Nanobody mutants against a Thorarchaeota gelsolin-like protein

The surface this nanobody covers has two parts: a largely hydrophobic helix face and the strands beside it. It belongs to the target, a gelsolin-like domain-containing protein from a Thorarchaeota archaeon. Every structure and outcome here is computed, and none is a laboratory measurement.

Target sequence: MARGFELLEDGTHPAVEVKKESLQSTKVFCVVDNSTHSVYLWKGSQSGMRKQLAGALAATEIRLECGERFKVQAIDQGEEPPGFLSLFEVETV

Starting nanobody: QVQLQESGGGLVQAGDSLRLSCTTSGSLSSINIMGWFRQAPGEEREFGASISRGGSTFYADSVKGRFTISRDNAKNTVYLQMNSLKAEDTAVYYCAAVKIDPARGNELALYWGQGTQVTVSS

A model of the two together, with the target as the first chain:
């Protein structure tokens, strides 16, 4: 599981633990990977433009908090790169 | 890098119409989502309307039915037609662009314009 944020329609992005099972088609998440300096914006295929725009705004804010070396990378459901999926590998305390 | 330039703001009376324009420095067809936001004095910037590259639109409830977002790819311009303006619509209106670059690993960038003032007097 990975630490991240769920993007809600009200514009808030509460911190959550993101598991592979959390990645449901109606949802949008941000996941920070310090090892690659990436802020991943994962977009469910049925999340709609409002959540996706809210996600882009939040991901940009999160990137600024993490530092300018970080990049925001958009991920569409079903097209997850291996580096993103590796964040959910088992072996957490 | 995308630069956005808003225009069309001004002082109008309640009930009037205005059309805002947002011109992009590059091809509008390469931008995934264009949006209009607004910020009244002392308030946070709030969403107004958005349009996707494919032409899908979405509106905040406060403007739905009165505002129309549209795009003209040939002019690299997005418009916000604002009808039946109210004093509550007084704000600085900002254009925003979300661009996702598939050649750079779907890197997402968010760009803002400088804003244009709309003032609606009673």
């Amino acid at each position: 599981m990975a630490r991240g944020f769920e993007l809600l329609e009200d514009g808030t992005h509460p911190a959550v633990e993101v598991k592979k099972e959390s990645l449901q088609s109606t949802k949008v998440f941000c996941v920070v990977d310090n090892s690659t300096h990436s802020v991943y914006l994962w977009k469910g295929s049925q999340s709609g433009m409002r959540k996706q725009l809210a996600g882009a705004l939040a991901a940009t804010e999160i990137r600024l908090e993490c530092g300018e070396r970080f990049k925001v990378q958009a991920i569409d459901q079903g097209e997850e790169p291996p580096g993103f999926l590796s964040l959910f590998e088992v072996e957490t305390v | 890098q995308v630069q956005l330039q808003e225009s069309g703001g001004g002082l109008v009376q309640a009930g009037d119409s205005l059309r805002l324009s947002c011109t992009t420095s590059g091809s509008l067809s390469s931008i995934n989502i264009m949006g209009w936001f607004r910020q009244a004095p002392g308030e946070e910037r709030e969403f107004g309307a958005s349009i996707s590259r494919g032409g899908s639109t979405f509106y905040a409830d406060s403007v739905k039915g009165r505002f129309t977002i549209s795009r003209d790819n040939a002019k690299n311009t997005v418009y916000l037609q604002m009808n039946s303006l109210k004093a509550e619509d007084t704000a600085v209106y900002y254009c925003a662009a979300v661009k996702i670059d598939p050649a750079r690993g779907n890197e997402l960038a968010l760009y803002w314009g400088q804003g244009t003032q709309v003032t609606v007097s009673s």

Numbering runs sequentially along each chain, without an antibody scheme. At the start, the nanobody's Ile33, Phe37, Phe47, Val98 and Trp112 help cover the target's helical residues Met49, Arg50, Leu53, Ala56 and Leu57, while its CDR3 loop runs along the target strand from Lys71 to Ala74. Every replacement is in the nanobody, and each mutant is made from, and compared with, the best design so far.

How would you characterise the impact of p.Glu107Ile on the bound state?

Prediction: The bound state is greatly destabilised. Glu107 in CDR3 rests against target Lys71, whereas the mutant cannot be placed reliably on the target. Isoleucine may lack the reach and polarity that suit a lysine neighbour.

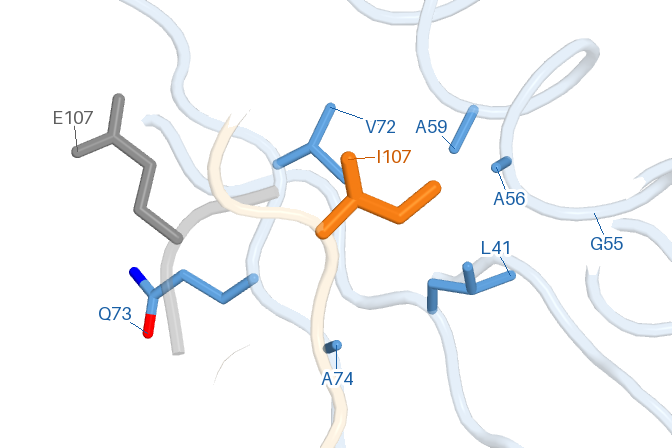
The p.Glu107Ile mutant laid onto the earlier pose near target Val72, Gln73 and Ala74, with the old side chain gray, the new one orange and target residues blue. Here and below, any dashes link polar atoms that lie close in one sampled model; the discussion ignores those that don't recur across predictions.

Briefly: what does p.Leu108Val do to binding?

Prediction: It impairs it. Leu108 in CDR3 lies against target Ala56 and Val72, forming a backbone hydrogen bond with the latter. Valine keeps its hold on Val72 but trades Ala56 for target Ala74, which suggests it is too short to bridge strand and helix.

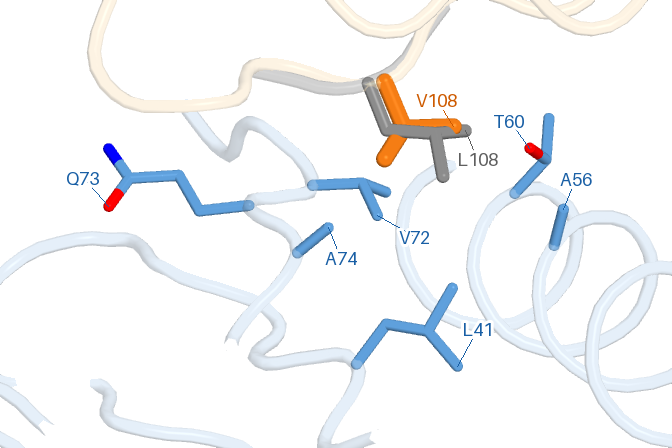
The p.Leu108Val replacement with target Ala56, Val72 and Ala74.

Could p.Ser52Phe with p.Asn106Val weaken the interaction with the target?

Prediction: Yes, it likely weakens it greatly. Ser52 in CDR2 only grazes target Met49, while Asn106 in CDR3 sits against target Ala74 and hydrogen-bonds to its backbone. The double mutant has no dependable bound structure, and the loss cannot be assigned to either replacement.

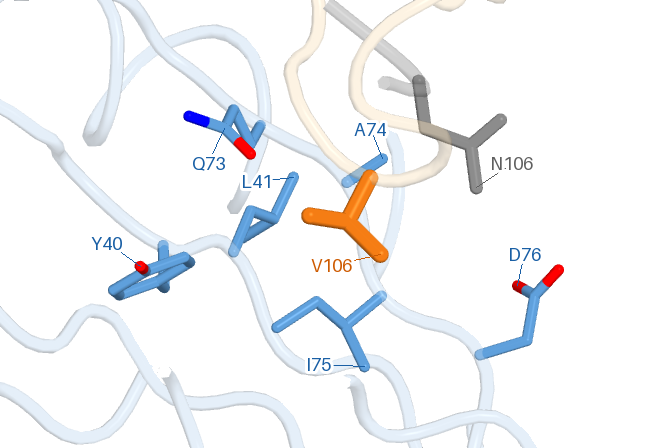
The p.Asn106Val replacement laid onto the earlier pose, near target Gln73, Ala74 and Ile75.

Plainly, does p.Ala109Tyr help or harm binding?

Prediction: It helps, and Tyr109 is carried forward. Neither alanine nor tyrosine keeps a consistent contact with the target from this CDR3 position, so the contacts do not explain the gain.

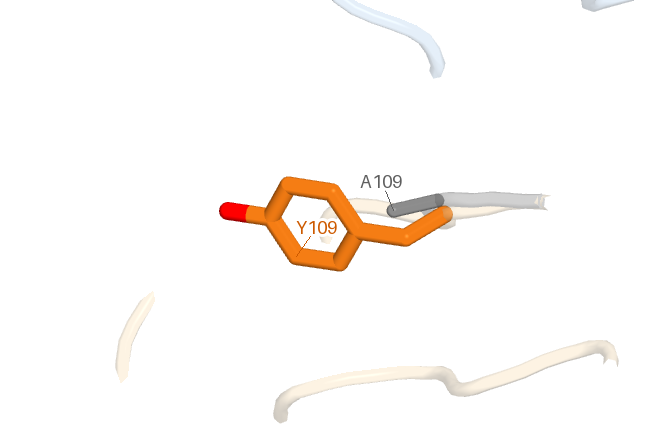
The p.Ala109Tyr replacement, with no target residue close enough to draw.

Is the p.Glu107Trp mutant better, worse or the same as the best design so far?

Prediction: Far worse. Where glutamate lies along target Lys71, tryptophan leaves the nanobody's placement uncertain. Hydrophobic residues of different shapes both fare poorly here, hinting that glutamate's charge or flexibility matters.

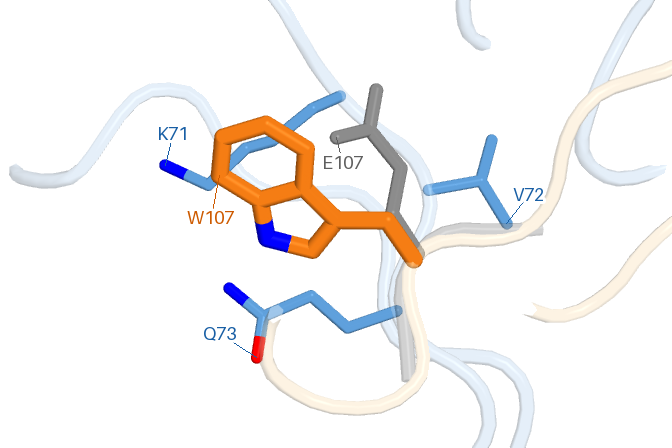
The p.Glu107Trp replacement beside target Lys71, Val72 and Gln73.

What consequence does p.Asn106Phe have for binding?

Prediction: Binding becomes much weaker. Asn106 touches target Ala74 and pairs with it backbone to backbone, but phenylalanine yields no trustworthy complex. The large ring may keep the loop from settling against the strand.

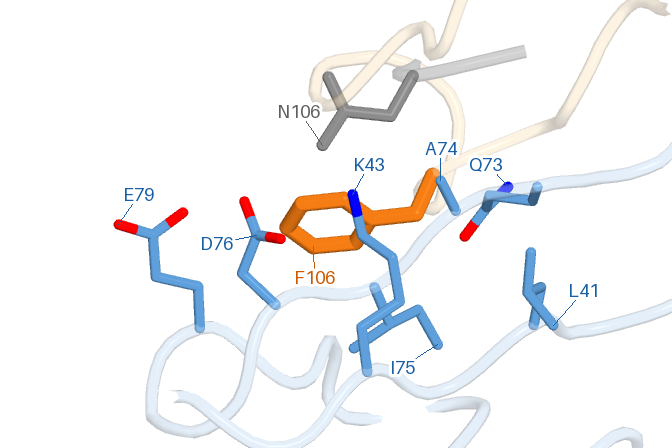
The p.Asn106Phe mutant laid onto the earlier pose, near target Lys43, Ala74 and Asp76.

How does p.Leu110Ile affect the bound state?

Prediction: The bound state is destabilised. Leu110 in CDR3 contacts target Leu57 and Thr60, and isoleucine keeps both while adding target Ala56. Extra contact need not mean a better fit: branching close to the backbone may crowd the helix.

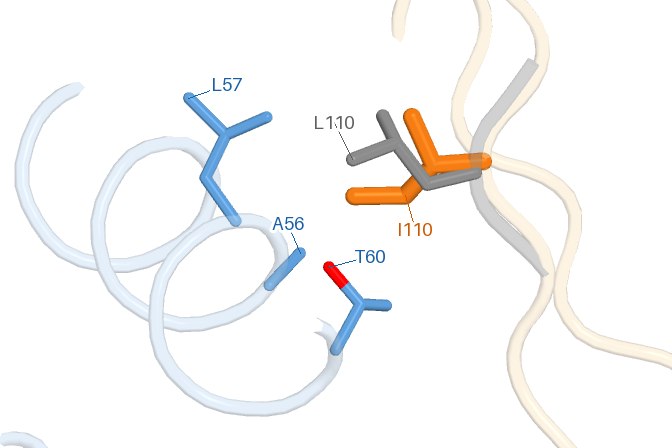
The p.Leu110Ile replacement with target Ala56, Leu57 and Thr60.

Briefly: what does p.Leu108Gln mean for binding?

Prediction: It severely impairs it. Leucine fits between target Ala56 and Val72, whereas the glutamine mutant finds no convincing position. An amide in this nonpolar spot would probably give up water without gaining hydrogen bonds in return.

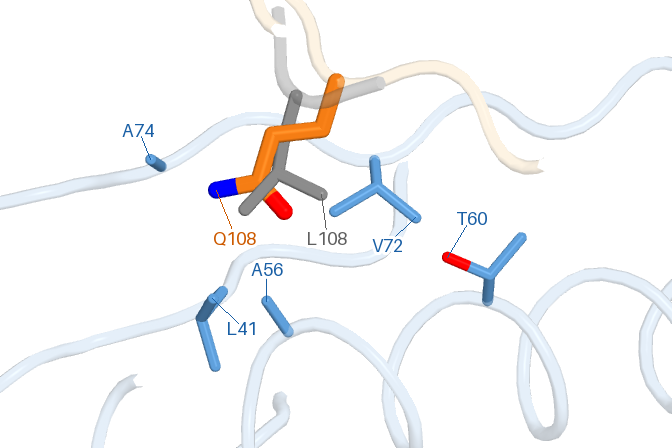
The p.Leu108Gln replacement among target Leu41, Ala56 and Val72.

Could p.Asn106Asp weaken the interaction?

Prediction: Yes, it likely weakens it a great deal. Asparagine pairs with the backbone of target Ala74, but with aspartate the bound arrangement is uncertain. The two side chains are nearly the same size, so the added charge or the lost amide donor is a plausible cause.

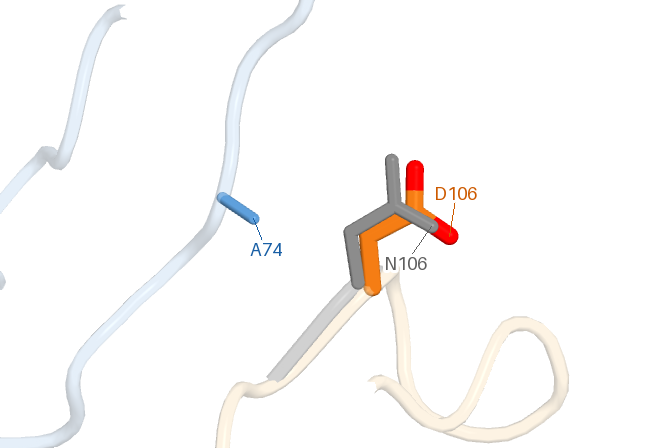
The p.Asn106Asp replacement next to target Ala74.

Put plainly, does p.Phe58Tyr help or harm binding?

Prediction: Neither, really, and it is not kept. Both rings lean on target Arg50 from CDR2, and the added hydroxyl appears to contribute little.

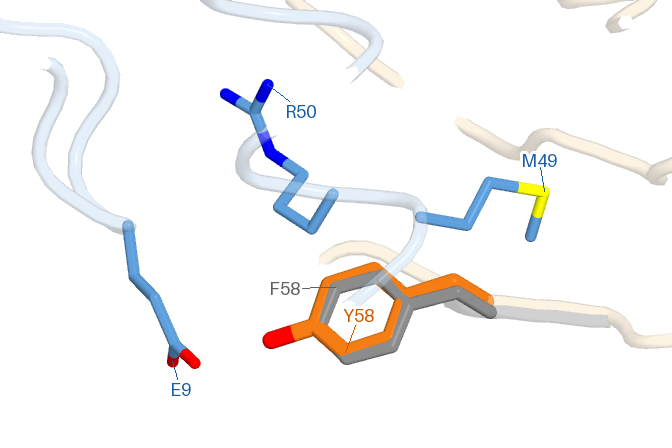
The p.Phe58Tyr replacement with target Glu9, Met49 and Arg50.

Is p.Leu110Ala better, worse or the same for binding, compared with the best design so far?

Prediction: Better, so Ala110 joins Tyr109. Alanine keeps leucine's contact with target Thr60 but gives up target Leu57, which the nanobody's Ala96 now touches. Taken with the isoleucine result, this suggests that less bulk here lets the surrounding surface sit more snugly on the helix.

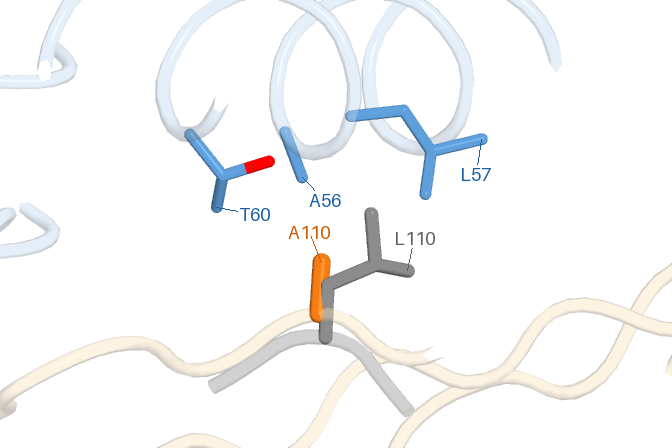
The p.Leu110Ala replacement facing target Ala56, Leu57 and Thr60.

What consequence does p.Ile100Gln have for binding to the target?

Prediction: Binding becomes far weaker. Ile100 in CDR3 rests on target Ala74. Glutamine retains that contact and adds a hydrogen bond to target Lys43, but the bond apparently cannot make up for the loss of a hydrophobic side chain.

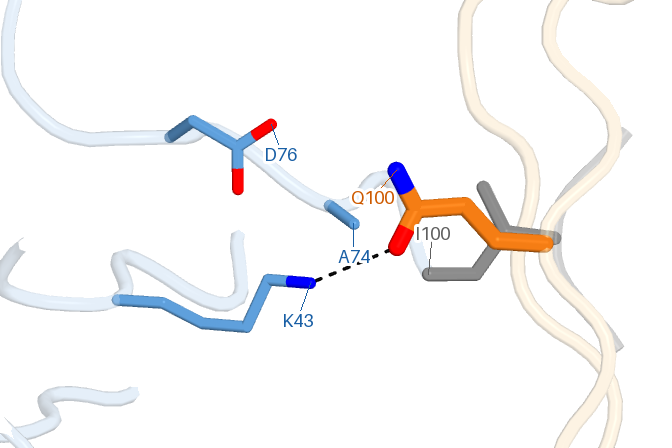
The p.Ile100Gln replacement with target Lys43, Ala74 and Asp76.

How would you characterise the joint impact of p.Phe58Asp and p.Gly105Asn on the bound state?

Prediction: The bound state is stabilised, and both are carried forward. Asp58 lies against target Arg50 as phenylalanine does, and its negative charge adds a salt bridge. In CDR3, Asn105 hydrogen-bonds to target Gln73, which glycine scarcely reaches. The nanobody also gains a hydrogen bond from its Tyr59 backbone to target Arg50, and a contact from its Val98 to target Leu57. Either replacement, or both, could be responsible.

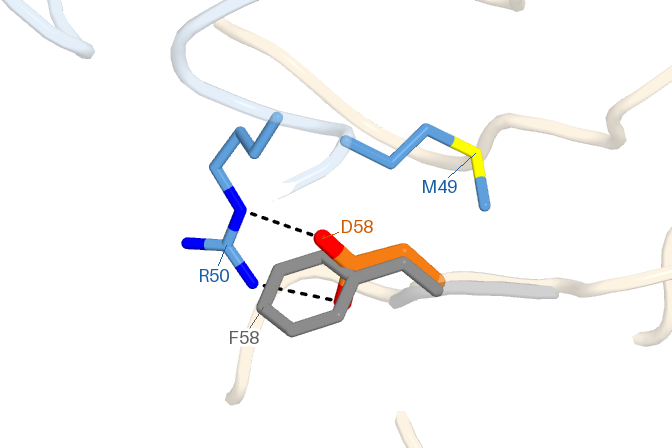
The p.Phe58Asp replacement beside target Met49 and Arg50.

In brief, what does p.Ser56Met do to binding?

Prediction: It has no appreciable effect and is not kept. Serine and methionine alike only brush target Met49 from CDR2, so the extra length seems to go unused. The nanobody's Ala96 loses touch with target Leu57 at no evident cost.

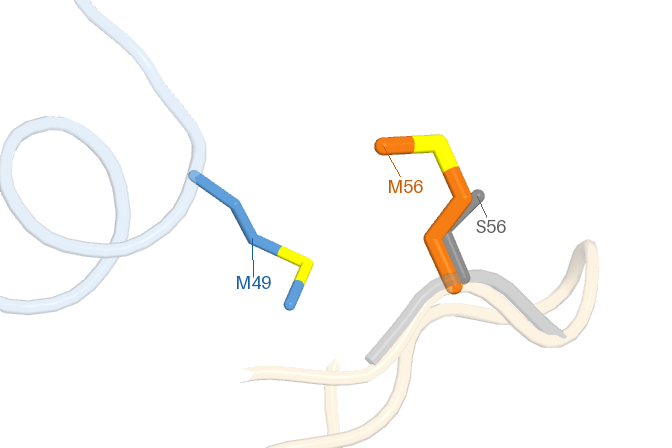
The p.Ser56Met replacement near target Met49.

Could p.Ile100Leu weaken the interaction with the target?

Prediction: Yes, it likely weakens it. Isoleucine sits against target Ala74, while leucine only skims it and target Lys43. Since glutamine also fares worse, isoleucine's shape probably matters as well as its hydrophobicity.

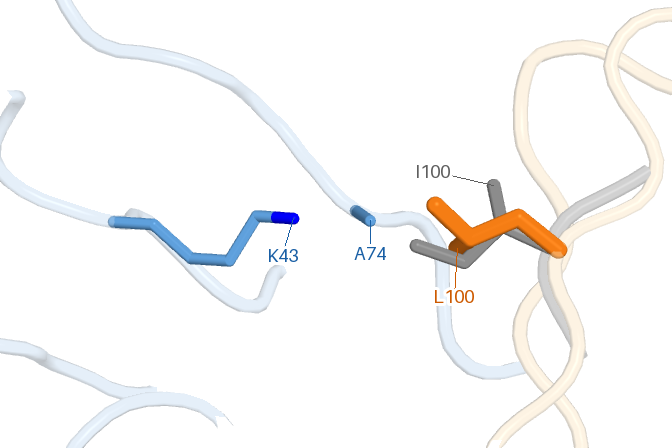
The p.Ile100Leu replacement with target Lys43 and Ala74.

Plainly, do p.Glu107Gln and p.Leu108Trp together help or harm binding?

Prediction: They harm it greatly. Glu107 contacts target Lys71 and Leu108 spans target Ala56 and Val72, but the mutant has no reliable placement. Tryptophan may be too large, the lost charge may matter, or both; this mutant cannot separate them.

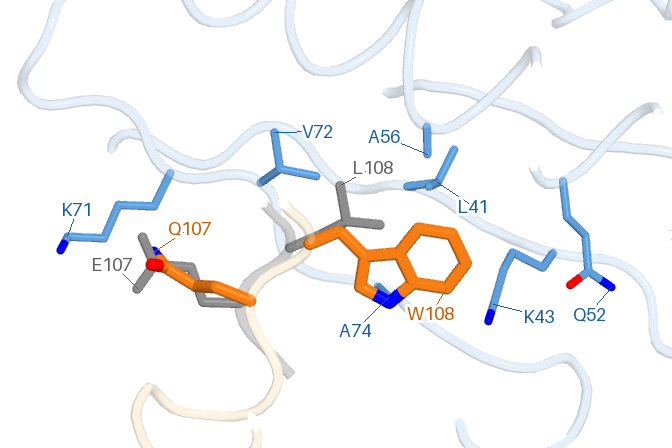
The p.Glu107Gln and p.Leu108Trp replacements with target Ala56, Lys71 and Val72.

Does the p.Ser50Thr mutant bind better, worse or the same as the best design so far?

Prediction: About the same, so serine stays. Ser50 in CDR2 lightly touches target Met49 and Leu53. In the mutant, Thr50 and the nanobody's Ser56 both press on Met49. However, its Asp58 loses the contact and salt bridge with target Arg50, its Val98 leaves target Leu57, and its Arg104 nears the like charge of target Lys71. Gains and losses may cancel.

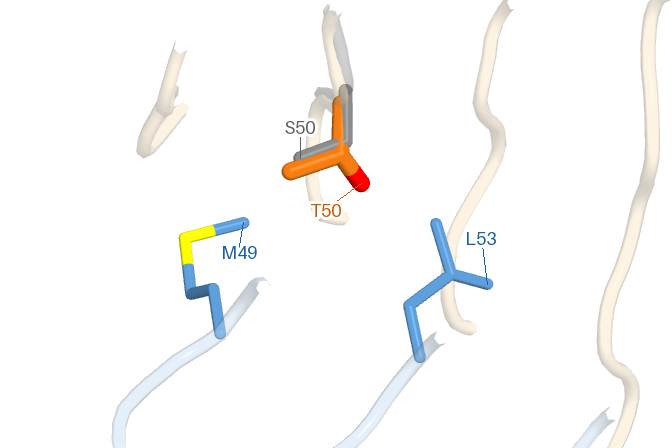
The p.Ser50Thr replacement with target Met49 and Leu53.

The best design of the series carries p.Phe58Asp, p.Gly105Asn, p.Ala109Tyr and p.Leu110Ala. It is predicted to bind far better than the start, with a confidently modelled interface.

Its sequence: QVQLQESGGGLVQAGDSLRLSCTTSGSLSSINIMGWFRQAPGEEREFGASISRGGSTDYADSVKGRFTISRDNAKNTVYLQMNSLKAEDTAVYYCAAVKIDPARNNELYAYWGQGTQVTVSS

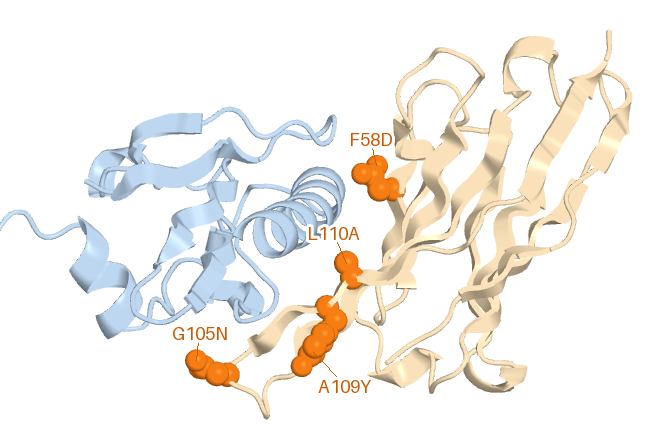
The whole final complex, with the target pale blue, the nanobody pale orange and side chains that differ from the start as orange spheres.

The predictions favour a binder that covers the target helix with hydrophobic side chains: Ile33, Phe37, Phe47, Ala96, Val98 and Trp112. Along the target strand, they favour backbone pairing through the nanobody's Asn106 and Leu108, with a neutral amide at 106, glutamate at 107 beside target Lys71, leucine at 108 reaching the helix, and isoleucine at 100 over target Ala74.

They also favour a small side chain at nanobody position 110 and, for unclear reasons, tyrosine at 109. Aspartate at 58 and asparagine at 105 are favoured as a pair, facing target Arg50 and Gln73. In the nanobody, they argue against an aromatic or acidic residue at 106, hydrophobic residues at 107, shorter or polar ones at 108, isoleucine at 110, and glutamine or leucine at 100.